The target was the damage-inducible protein DinB from Pseudomonadota.

Target sequence: MTPQTAIRMADYNSQMNRRLYQAAARLPPEKQHQECGAFFGSLFKTMMHIAVGDTIWLHRFAQHPDALSLREEMEVFAKPRTLDQQLFDTLAELDPYRRKLDLIIIAWAATLTPEQLGQTLRYNNMAGQSMEKDVALLVTHFFNHQTHHRGQASTLLYQAGVDIGVTDLMALVS

Starting minibinder sequence: MRKQYIFIPLNPKLPDMYLRKDPDGKYAVVYRGQVLARLEDKEEAKEALKALVNFLLKHLGEKPAEYYEDKIVEVDR

This is the structural model for those sequences.
């Protein structure tokens, strides 16, 4: 993970989230919330988990001493207690939250330096255990986690008759 | 020969940050020669630029920017 790759991944994820939310909005709310046997059950719960996961990780990154701007931006965000926490009931409420997260992630990625990526971060996991991991690995995980669950969401959309188009990283970023 | 929109140092302390209209019709927010974000809608791209400028100025320890939002310069290349 390099500063340049982090910037590219933030832009890629923002563009893909816009496609995902536009595609989901083409389904009636019943289809958005339908239990489909996916890991998080429904399309909506899968999309919610991505946003919850990002919120949790951004709060953890905000604890880094050099992340003062991120810490301030994250002050207005909830601190989710569980990975399956439901912050909102509708796609219309979740969409502006997702857009706000994406702008913060883009801005935060633009502030990362080789020095910061070479450091470690201490945080507590969801079980309350103290962890210390390389920042470069955690930033890699952050973007990988989004892509993983977005793959689950795109499969559910495809099964419901909606195609989100080309997902190739090289097609979306320079 | 190619035309691009070049805006807008929003603050003299970020003179290398601007909005660029690409040939595919999308708007790129550029900082230090690197694309930070690409958006389809011009007004959304302007709002993204404002939010990113404010975040980056704060990160640099600078005061909030006075914006030069309506200055669009076409550059002949």
């Amino acid at each position: 993970m390099t500063p340049q790759t982090a910037i590219r991944m933030a832009d890629y994820n923002s563009q893909m989230n816009r496609r995902l939310y536009q595609a989901a909005a083409r389904l009636p709310p019943e289809k958005q919330h339908q239990e489909c046997g996916a890991f998080f059950g429904s399309l909506f719960k899968t999309m919610m988990h991505i946003a919850v996961g990002d919120t949790i990780w951004l709060h953890r990154f905000a604890q880094h001493p050099d992340a003062l701007s991120l810490r301030e931006e994250m002050e207005v965000f909830a601190k989710p207690r569980t990975l399956d926490q439901q912050l909102f009931d509708t796609l219309a409420e979740l969409d502006p939250y997702r857009r706000k997260l994406d702008l913060i992630i883009i801005a935060w990625a633009a502030t990362l330096t080789p020095e910061q990526l070479g450091q470690t971060l201490r945080y507590n996991n969801m079980a309350g255990q103290s962890m210390e991991k390389d920042v470069a690995l955690l930033v890699t995980h952050f973007f990988n986690h989004q892509t993983h669950h977005r793959g689950q969401a795109s499969t559910l959309l495809y099964q419901a008759g909606v195609d989100i188009g080309v997902t190739d990283l090289m097609a979306l970023v320079s | 020969m190619r035309k691009q929109y070049i805006f807008i140092p929003l603050n003299p302390k970020l003179p290398d940050m601007y909005l660029r209209k690409d040939p595919d019709g999308k708007y790129a927010v550029v900082y230090r020669g690197q694309v930070l974000a690409r958006l389809e809608d011009k007004e959304e791209a302007k709002e993204a630029l404002k939010a990113l400028v404010n975040f980056l100025l704060k990160h640099l320890g600078e005061k909030p920017a006075e914006y030069y939002e309506d200055k669009i310069v076409e550059v002949d290349r």

All structures and effects on binding described here were a model's predictions, plausible estimates that were computed rather than measured.

The first mutant had lysine in place of the binder's Leu36, a strand residue that lay against Ile7 and Ala110 of the target. Compared with the starting design, which served as the baseline, it produced much looser predicted binding. The complex could no longer be modelled with confidence, probably because a charged side chain was poorly suited to this nonpolar patch.

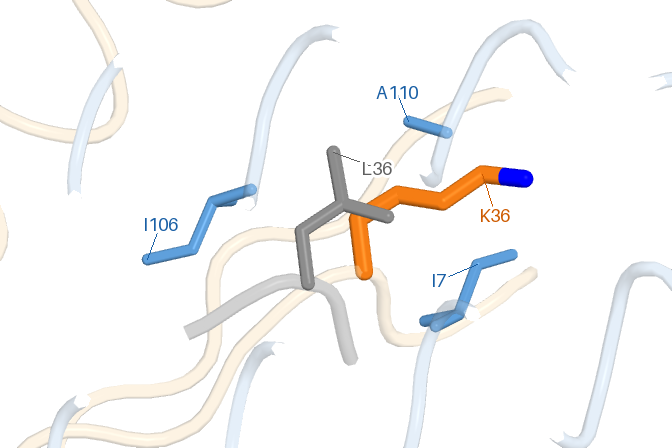
Lysine in place of Leu36 near target Ile7, Ile106 and Ala110, with the old side chain gray, the new one orange and target residues blue. In every panel, a dashed line is a polar contact in that particular model; some don't hold up in repeat predictions, and the text doesn't count them.

Histidine was tried in place of Phe55, a binder helix residue nestled among the target's Ser69, Leu70, Glu73, Ala107, Trp108 and Thr111. Relative to the baseline, the change seemed to strongly disfavor complex formation in the model. Histidine formed hydrogen bonds with Ser69 and Glu73 but lost Leu70, Trp108 and Thr111. Polar bonds apparently could not replace the packing of the larger, more hydrophobic ring.

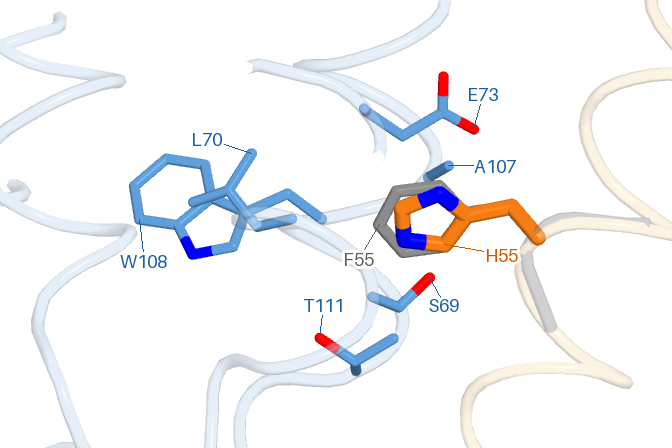
Histidine in place of Phe55, with target Ser69, Leu70, Glu73, Ala107, Trp108 and Thr111.

With lysine in place of the binder's Gln34, a strand residue resting on target Ile7, predicted binding was essentially preserved. Lysine instead touched and hydrogen-bonded to target Gln4, perhaps an even exchange. The baseline kept glutamine.

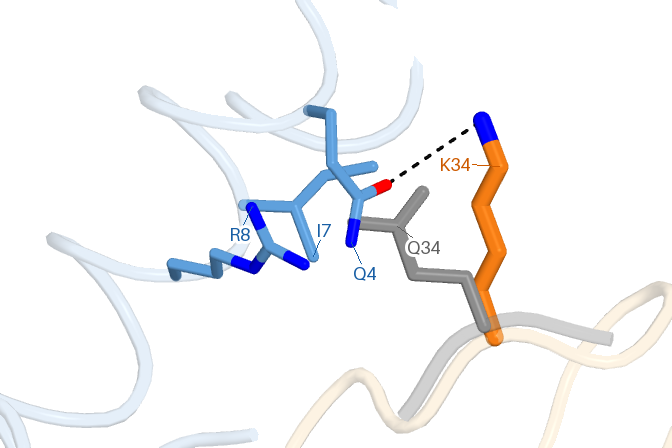
Lysine in place of Gln34, with target Gln4, Ile7 and Arg8.

On the same binder strand, arginine was put in place of Leu39, which had no consistent contact with the target. This produced looser predicted binding than the baseline, despite a new hydrogen bond to target Ser14. The contacts did not explain the decline, though leucine may have helped support the binder's own fold.

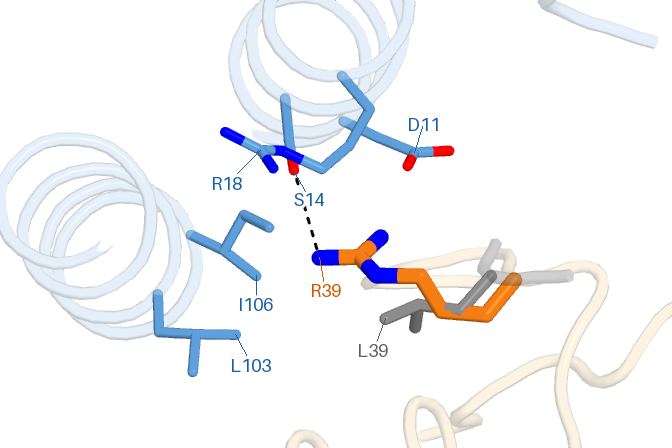
Arginine in place of Leu39, with target Asp11, Ser14, Arg18, Leu103 and Ile106.

One mutant combined isoleucine in place of Val35 with alanine in place of Phe55. The binder's valine had grazed target Ile7, Asp11 and Ser174, while its phenylalanine had filled the pocket around target Leu70 and Trp108. The pair was predicted to strongly disfavor complex formation, and no reliable arrangement of the two proteins emerged. Removing the ring was a plausible cause, given the histidine result, but the two changes were not separated.

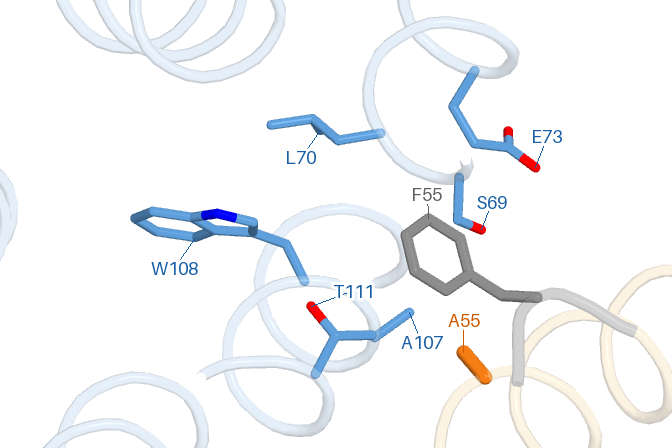
Alanine in place of Phe55, with target Ser69, Leu70, Glu73, Ala107, Trp108 and Thr111.

With threonine in place of the binder's Arg38, a strand residue joined to target Asp11 by a backbone hydrogen bond, predicted binding was enhanced. Threonine kept that bond, added a side-chain hydrogen bond to Asp11 and settled against target Gln15. Its short side chain probably presented a hydroxyl at a suitable distance, with less flexibility to lose than arginine. This mutant became the baseline.

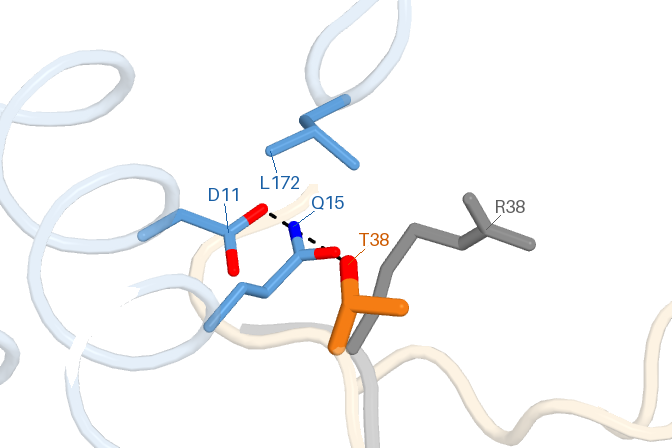
Threonine in place of Arg38, with target Asp11, Gln15 and Leu172.

Glycine was introduced in place of Ala45, a binder helix residue with no lasting target contact. Compared with the baseline, it produced tighter predicted binding and was carried forward. Glycine made no regular contact either, and the binder's Lys58 stopped leaning on target Ser69. The contacts offered no explanation for the gain.

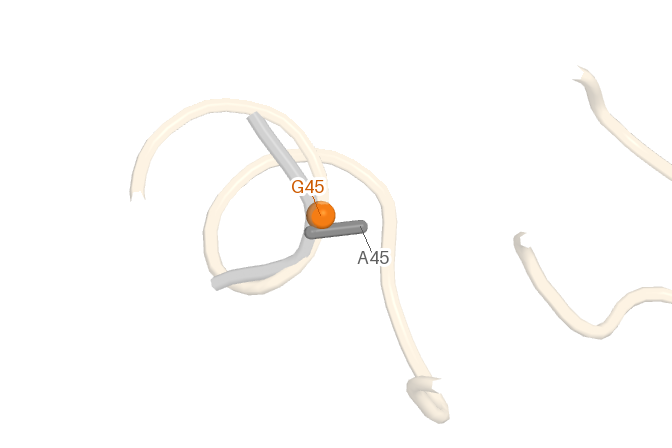
Glycine in place of Ala45, with no target residue near enough to be drawn.

Glutamine was tested in place of the neighboring Glu44, which formed a salt bridge from the binder helix to target Arg99. The change seemed to disfavor the modelled complex relative to the baseline. Glutamine only brushed Arg99. Since the two side chains were similar in size, the missing negative charge was the likely reason.

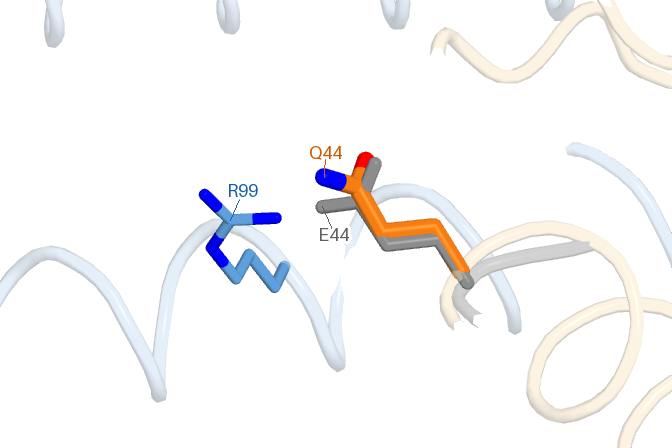
Glutamine in place of Glu44, with target Arg99.

Another mutant carried leucine in place of Ala37 and valine in place of Lys58. The alanine, on the binder strand, had touched target Ile106, and the lysine, on the helix, had formed salt bridges with target Glu72 and Glu73. Predicted binding was greatly diminished. Leucine still met Ile106, but valine lay against Ser69 with no salt bridges. Elsewhere, binder Ala51 and Leu52 gained packing with target Leu103, and Phe55 gained a backbone hydrogen bond to Ser69. Lost charge pairing, crowding at position 37 or both could have outweighed these additions.

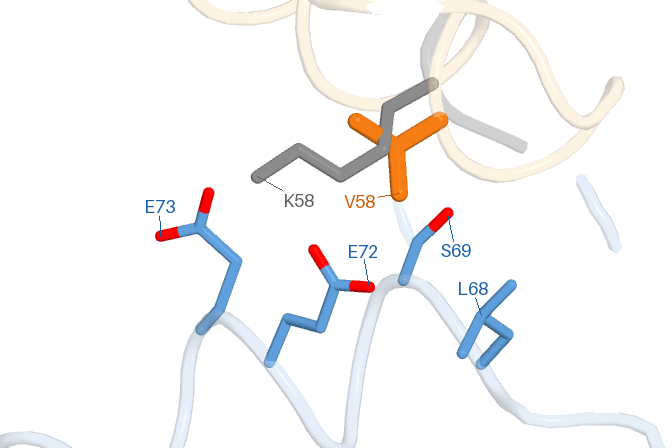
Valine in place of Lys58, with target Leu68, Ser69, Glu72 and Glu73.

Isoleucine was then tried alone in place of the binder's Ala37, next to target Ile106. It produced looser predicted binding than the baseline. The larger side chain still met Ile106 and gained no new partner, suggesting that this spot had little room for extra bulk.

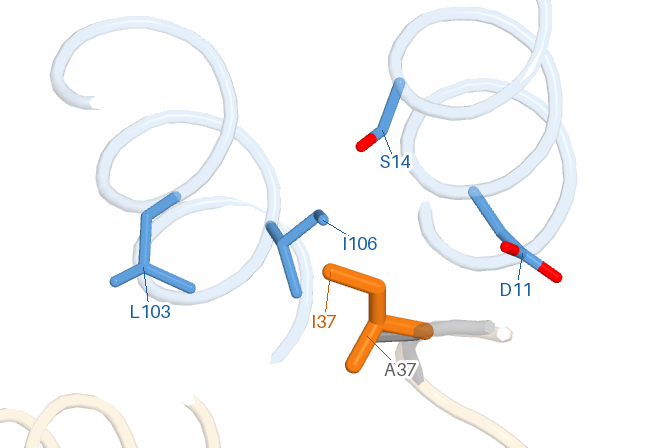
Isoleucine in place of Ala37, with target Asp11, Ser14, Leu103 and Ile106.

Valine in place of Ala37 was paired with arginine in place of Thr38. These binder residues had, respectively, touched target Ile106 and hydrogen-bonded to target Asp11 and Gln15. Together the changes were predicted to strongly disfavor complex formation. Valine kept Ile106, and binder Lys58 returned to target Ser69. Arginine lost Gln15 but formed a salt bridge with Asp11 and a hydrogen bond to the backbone of target Leu172. Earlier single changes suggested that both the added bulk and the loss of threonine contributed, despite the new bonds.

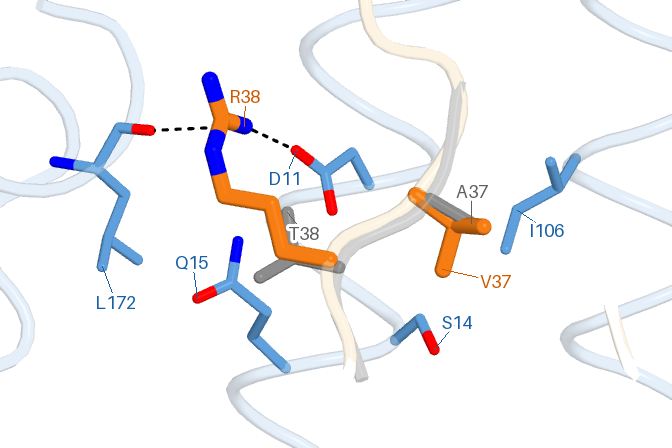
Valine in place of Ala37 and arginine in place of Thr38, with target Asp11, Ser14, Gln15, Ile106 and Leu172.

With arginine in place of the binder's Lys58, the partner of target Glu72 and Glu73, predicted binding was about preserved. Arginine maintained the same salt bridges, so either long, positive side chain appeared to suit this acidic patch. Lysine stayed in the baseline.

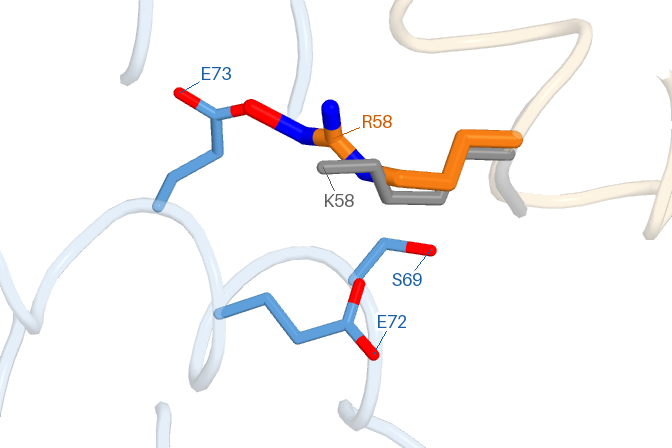
Arginine in place of Lys58, with target Ser69, Glu72 and Glu73.

Arginine in place of Thr38 was also combined with alanine in place of Val53. The binder's threonine had bonded to target Asp11 and Gln15, whereas the valine, on the helix, had no persistent target contact. The mutant produced looser predicted binding than the baseline. Position 38 retained only its backbone bond to Asp11, alanine found no partner, and binder Lys58 again touched target Ser69. Losing threonine's side-chain bonds could account for the result, although an effect of Ala53 was not excluded.

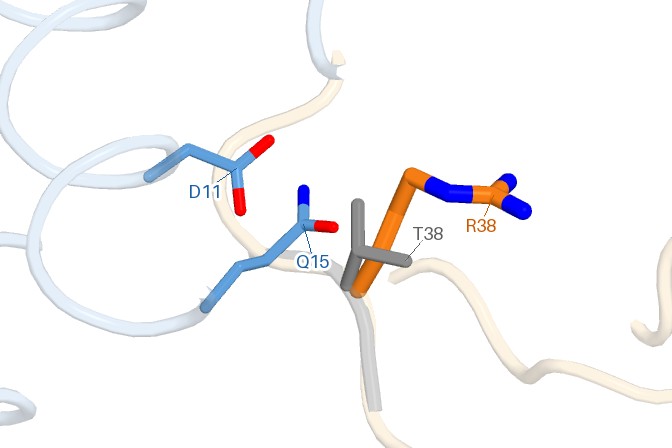
Arginine in place of Thr38, with target Asp11 and Gln15.

Two adjacent residues of the binder helix were changed together, with serine in place of Ala51 and isoleucine in place of Leu52. The alanine had skimmed target Leu103, and the leucine had lain against target Ile106 and Ala107. Relative to the baseline, the pair seemed to favor the modelled complex, and both changes were carried forward. Each new residue kept its predecessor's partners, while binder Lys58 regained target Ser69. A subtly better fit was possible, but the contacts gave no clear reason, and neither change could be credited alone.

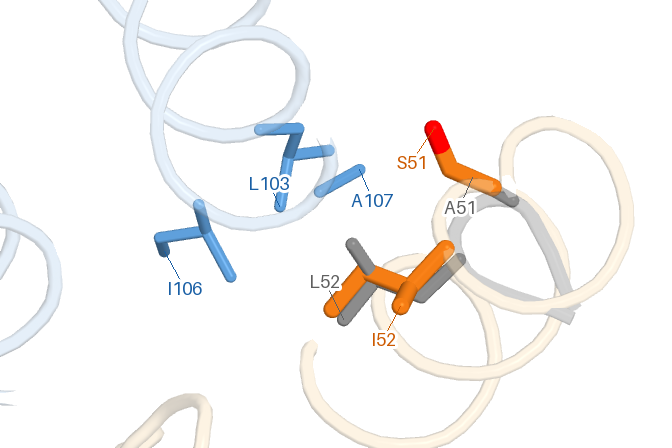
Serine in place of Ala51 and isoleucine in place of Leu52, with target Leu103, Ile106 and Ala107.

With proline in place of the binder's Leu56, a helix residue in light contact with target Ala107, Ala110 and Thr111, predicted binding was greatly diminished. Proline sat against Thr111, and binder Asn54 and His59 found new contacts. However, binder Lys58 lost target Ser69 and Glu72, and binder Lys26 came near the like-charged target Arg19. Lacking a backbone amide hydrogen, proline probably distorted the helix and displaced its neighbors.

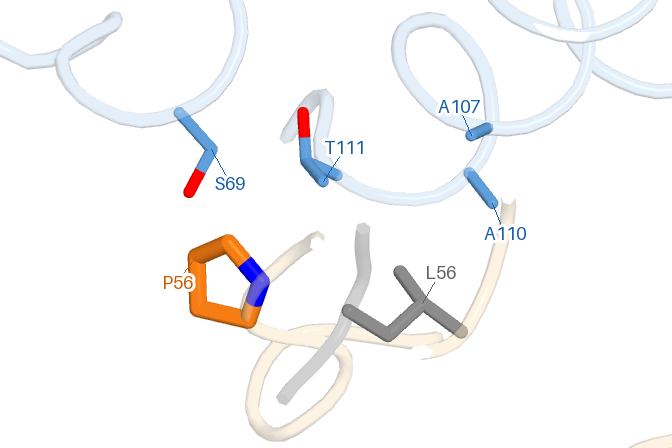
Proline in place of Leu56, with target Ser69, Ala107, Ala110 and Thr111.

Tyrosine was tested in place of the binder's Phe55, in the pocket lined by target Leu70, Ala107 and Trp108. It produced looser predicted binding than the baseline. The ring kept all its partners and added a hydrogen bond to the Leu70 backbone. Binder His59 gained a backbone bond to target Ser69, but Lys26 again approached target Arg19. Accommodating the hydroxyl may have cost more than its bond repaid, consistent with a preference for a nonpolar ring.

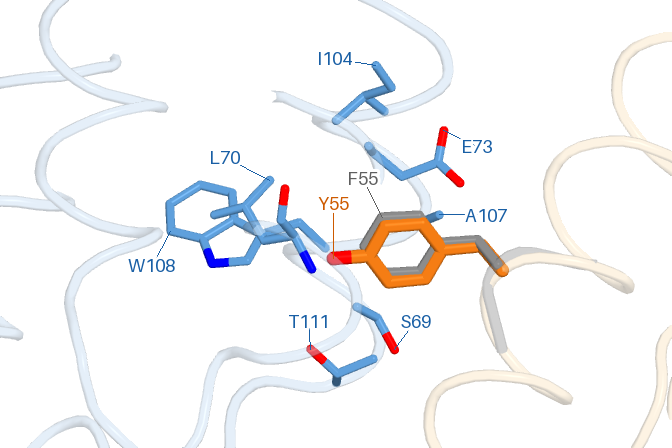
Tyrosine in place of Phe55, with target Ser69, Leu70, Glu73, Ile104, Ala107, Trp108 and Thr111.

Leucine was put in place of the binder's Gln34, which rested on target Ile7. The change was predicted to disfavor complex formation relative to the baseline. Like lysine earlier, leucine shifted to target Gln4, but it could offer no hydrogen bond there. The comparison suggested that this position suited a polar side chain.

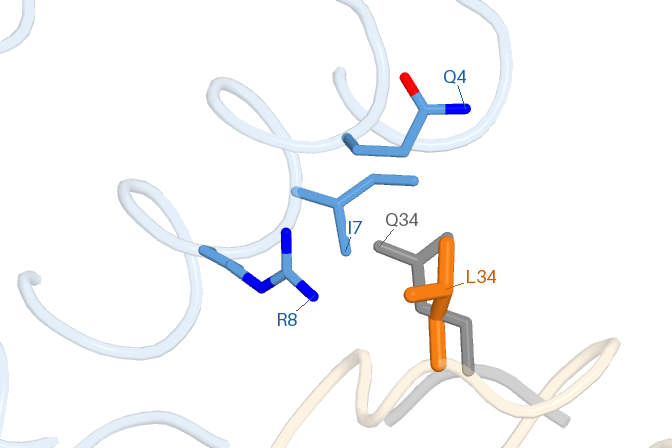
Leucine in place of Gln34, with target Gln4, Ile7 and Arg8.

With serine in place of Ala48, a binder helix residue just within reach of target Leu103, predicted binding was essentially preserved. Serine made the same faint contact, so a small hydroxyl seemed to matter little here. The baseline kept alanine.

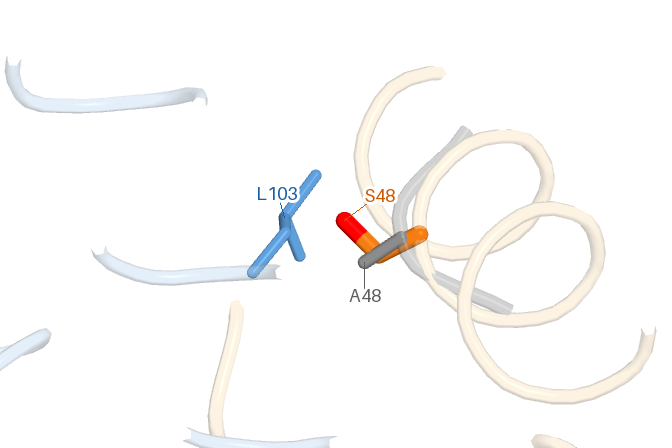
Serine in place of Ala48, with target Leu103.

The best design overall therefore carried threonine in place of Arg38, glycine in place of Ala45, serine in place of Ala51 and isoleucine in place of Leu52. Its interface was modelled with confidence, and it was predicted to bind far better than the starting design.

Final minibinder sequence: MRKQYIFIPLNPKLPDMYLRKDPDGKYAVVYRGQVLATLEDKEEGKEALKSIVNFLLKHLGEKPAEYYEDKIVEVDR

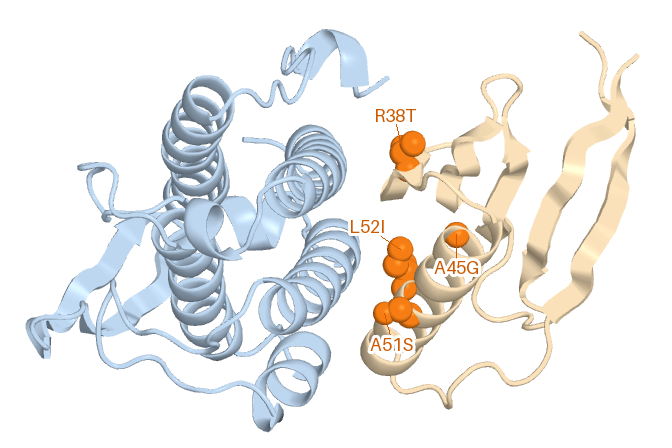
The whole final complex, with the target pale blue, the binder pale orange and side chains that differ from the start as orange spheres.

Taken together, the predictions favored a binder that covered the nonpolar face of the target's helices with closely fitting side chains. Phenylalanine at binder position 55 suited the pocket around target Leu70, Ala107 and Trp108. Leucine at 36 covered Ile7 and Ala110, a small alanine at 37 met Ile106, and isoleucine at 52, tested only alongside Ser51, lay against Ile106 and Ala107. Around this core, the predictions favored threonine at 38 for target Asp11 and Gln15, a negative charge at 44 for Arg99, and a polar residue at 34. Lysine and arginine served about equally at 58, opposite Glu72 and Glu73. Glycine at 45 was also favored, for reasons the contacts did not reveal.

The predictions argued against charge at binder position 36, polar rings at 55, added bulk at 37, arginine at 38 or 39, leucine at 34, a neutral amide at 44 and proline in the helix at 56. Extra hydrogen bonds alone were an unreliable guide, since several mutants gained them while their predicted binding weakened.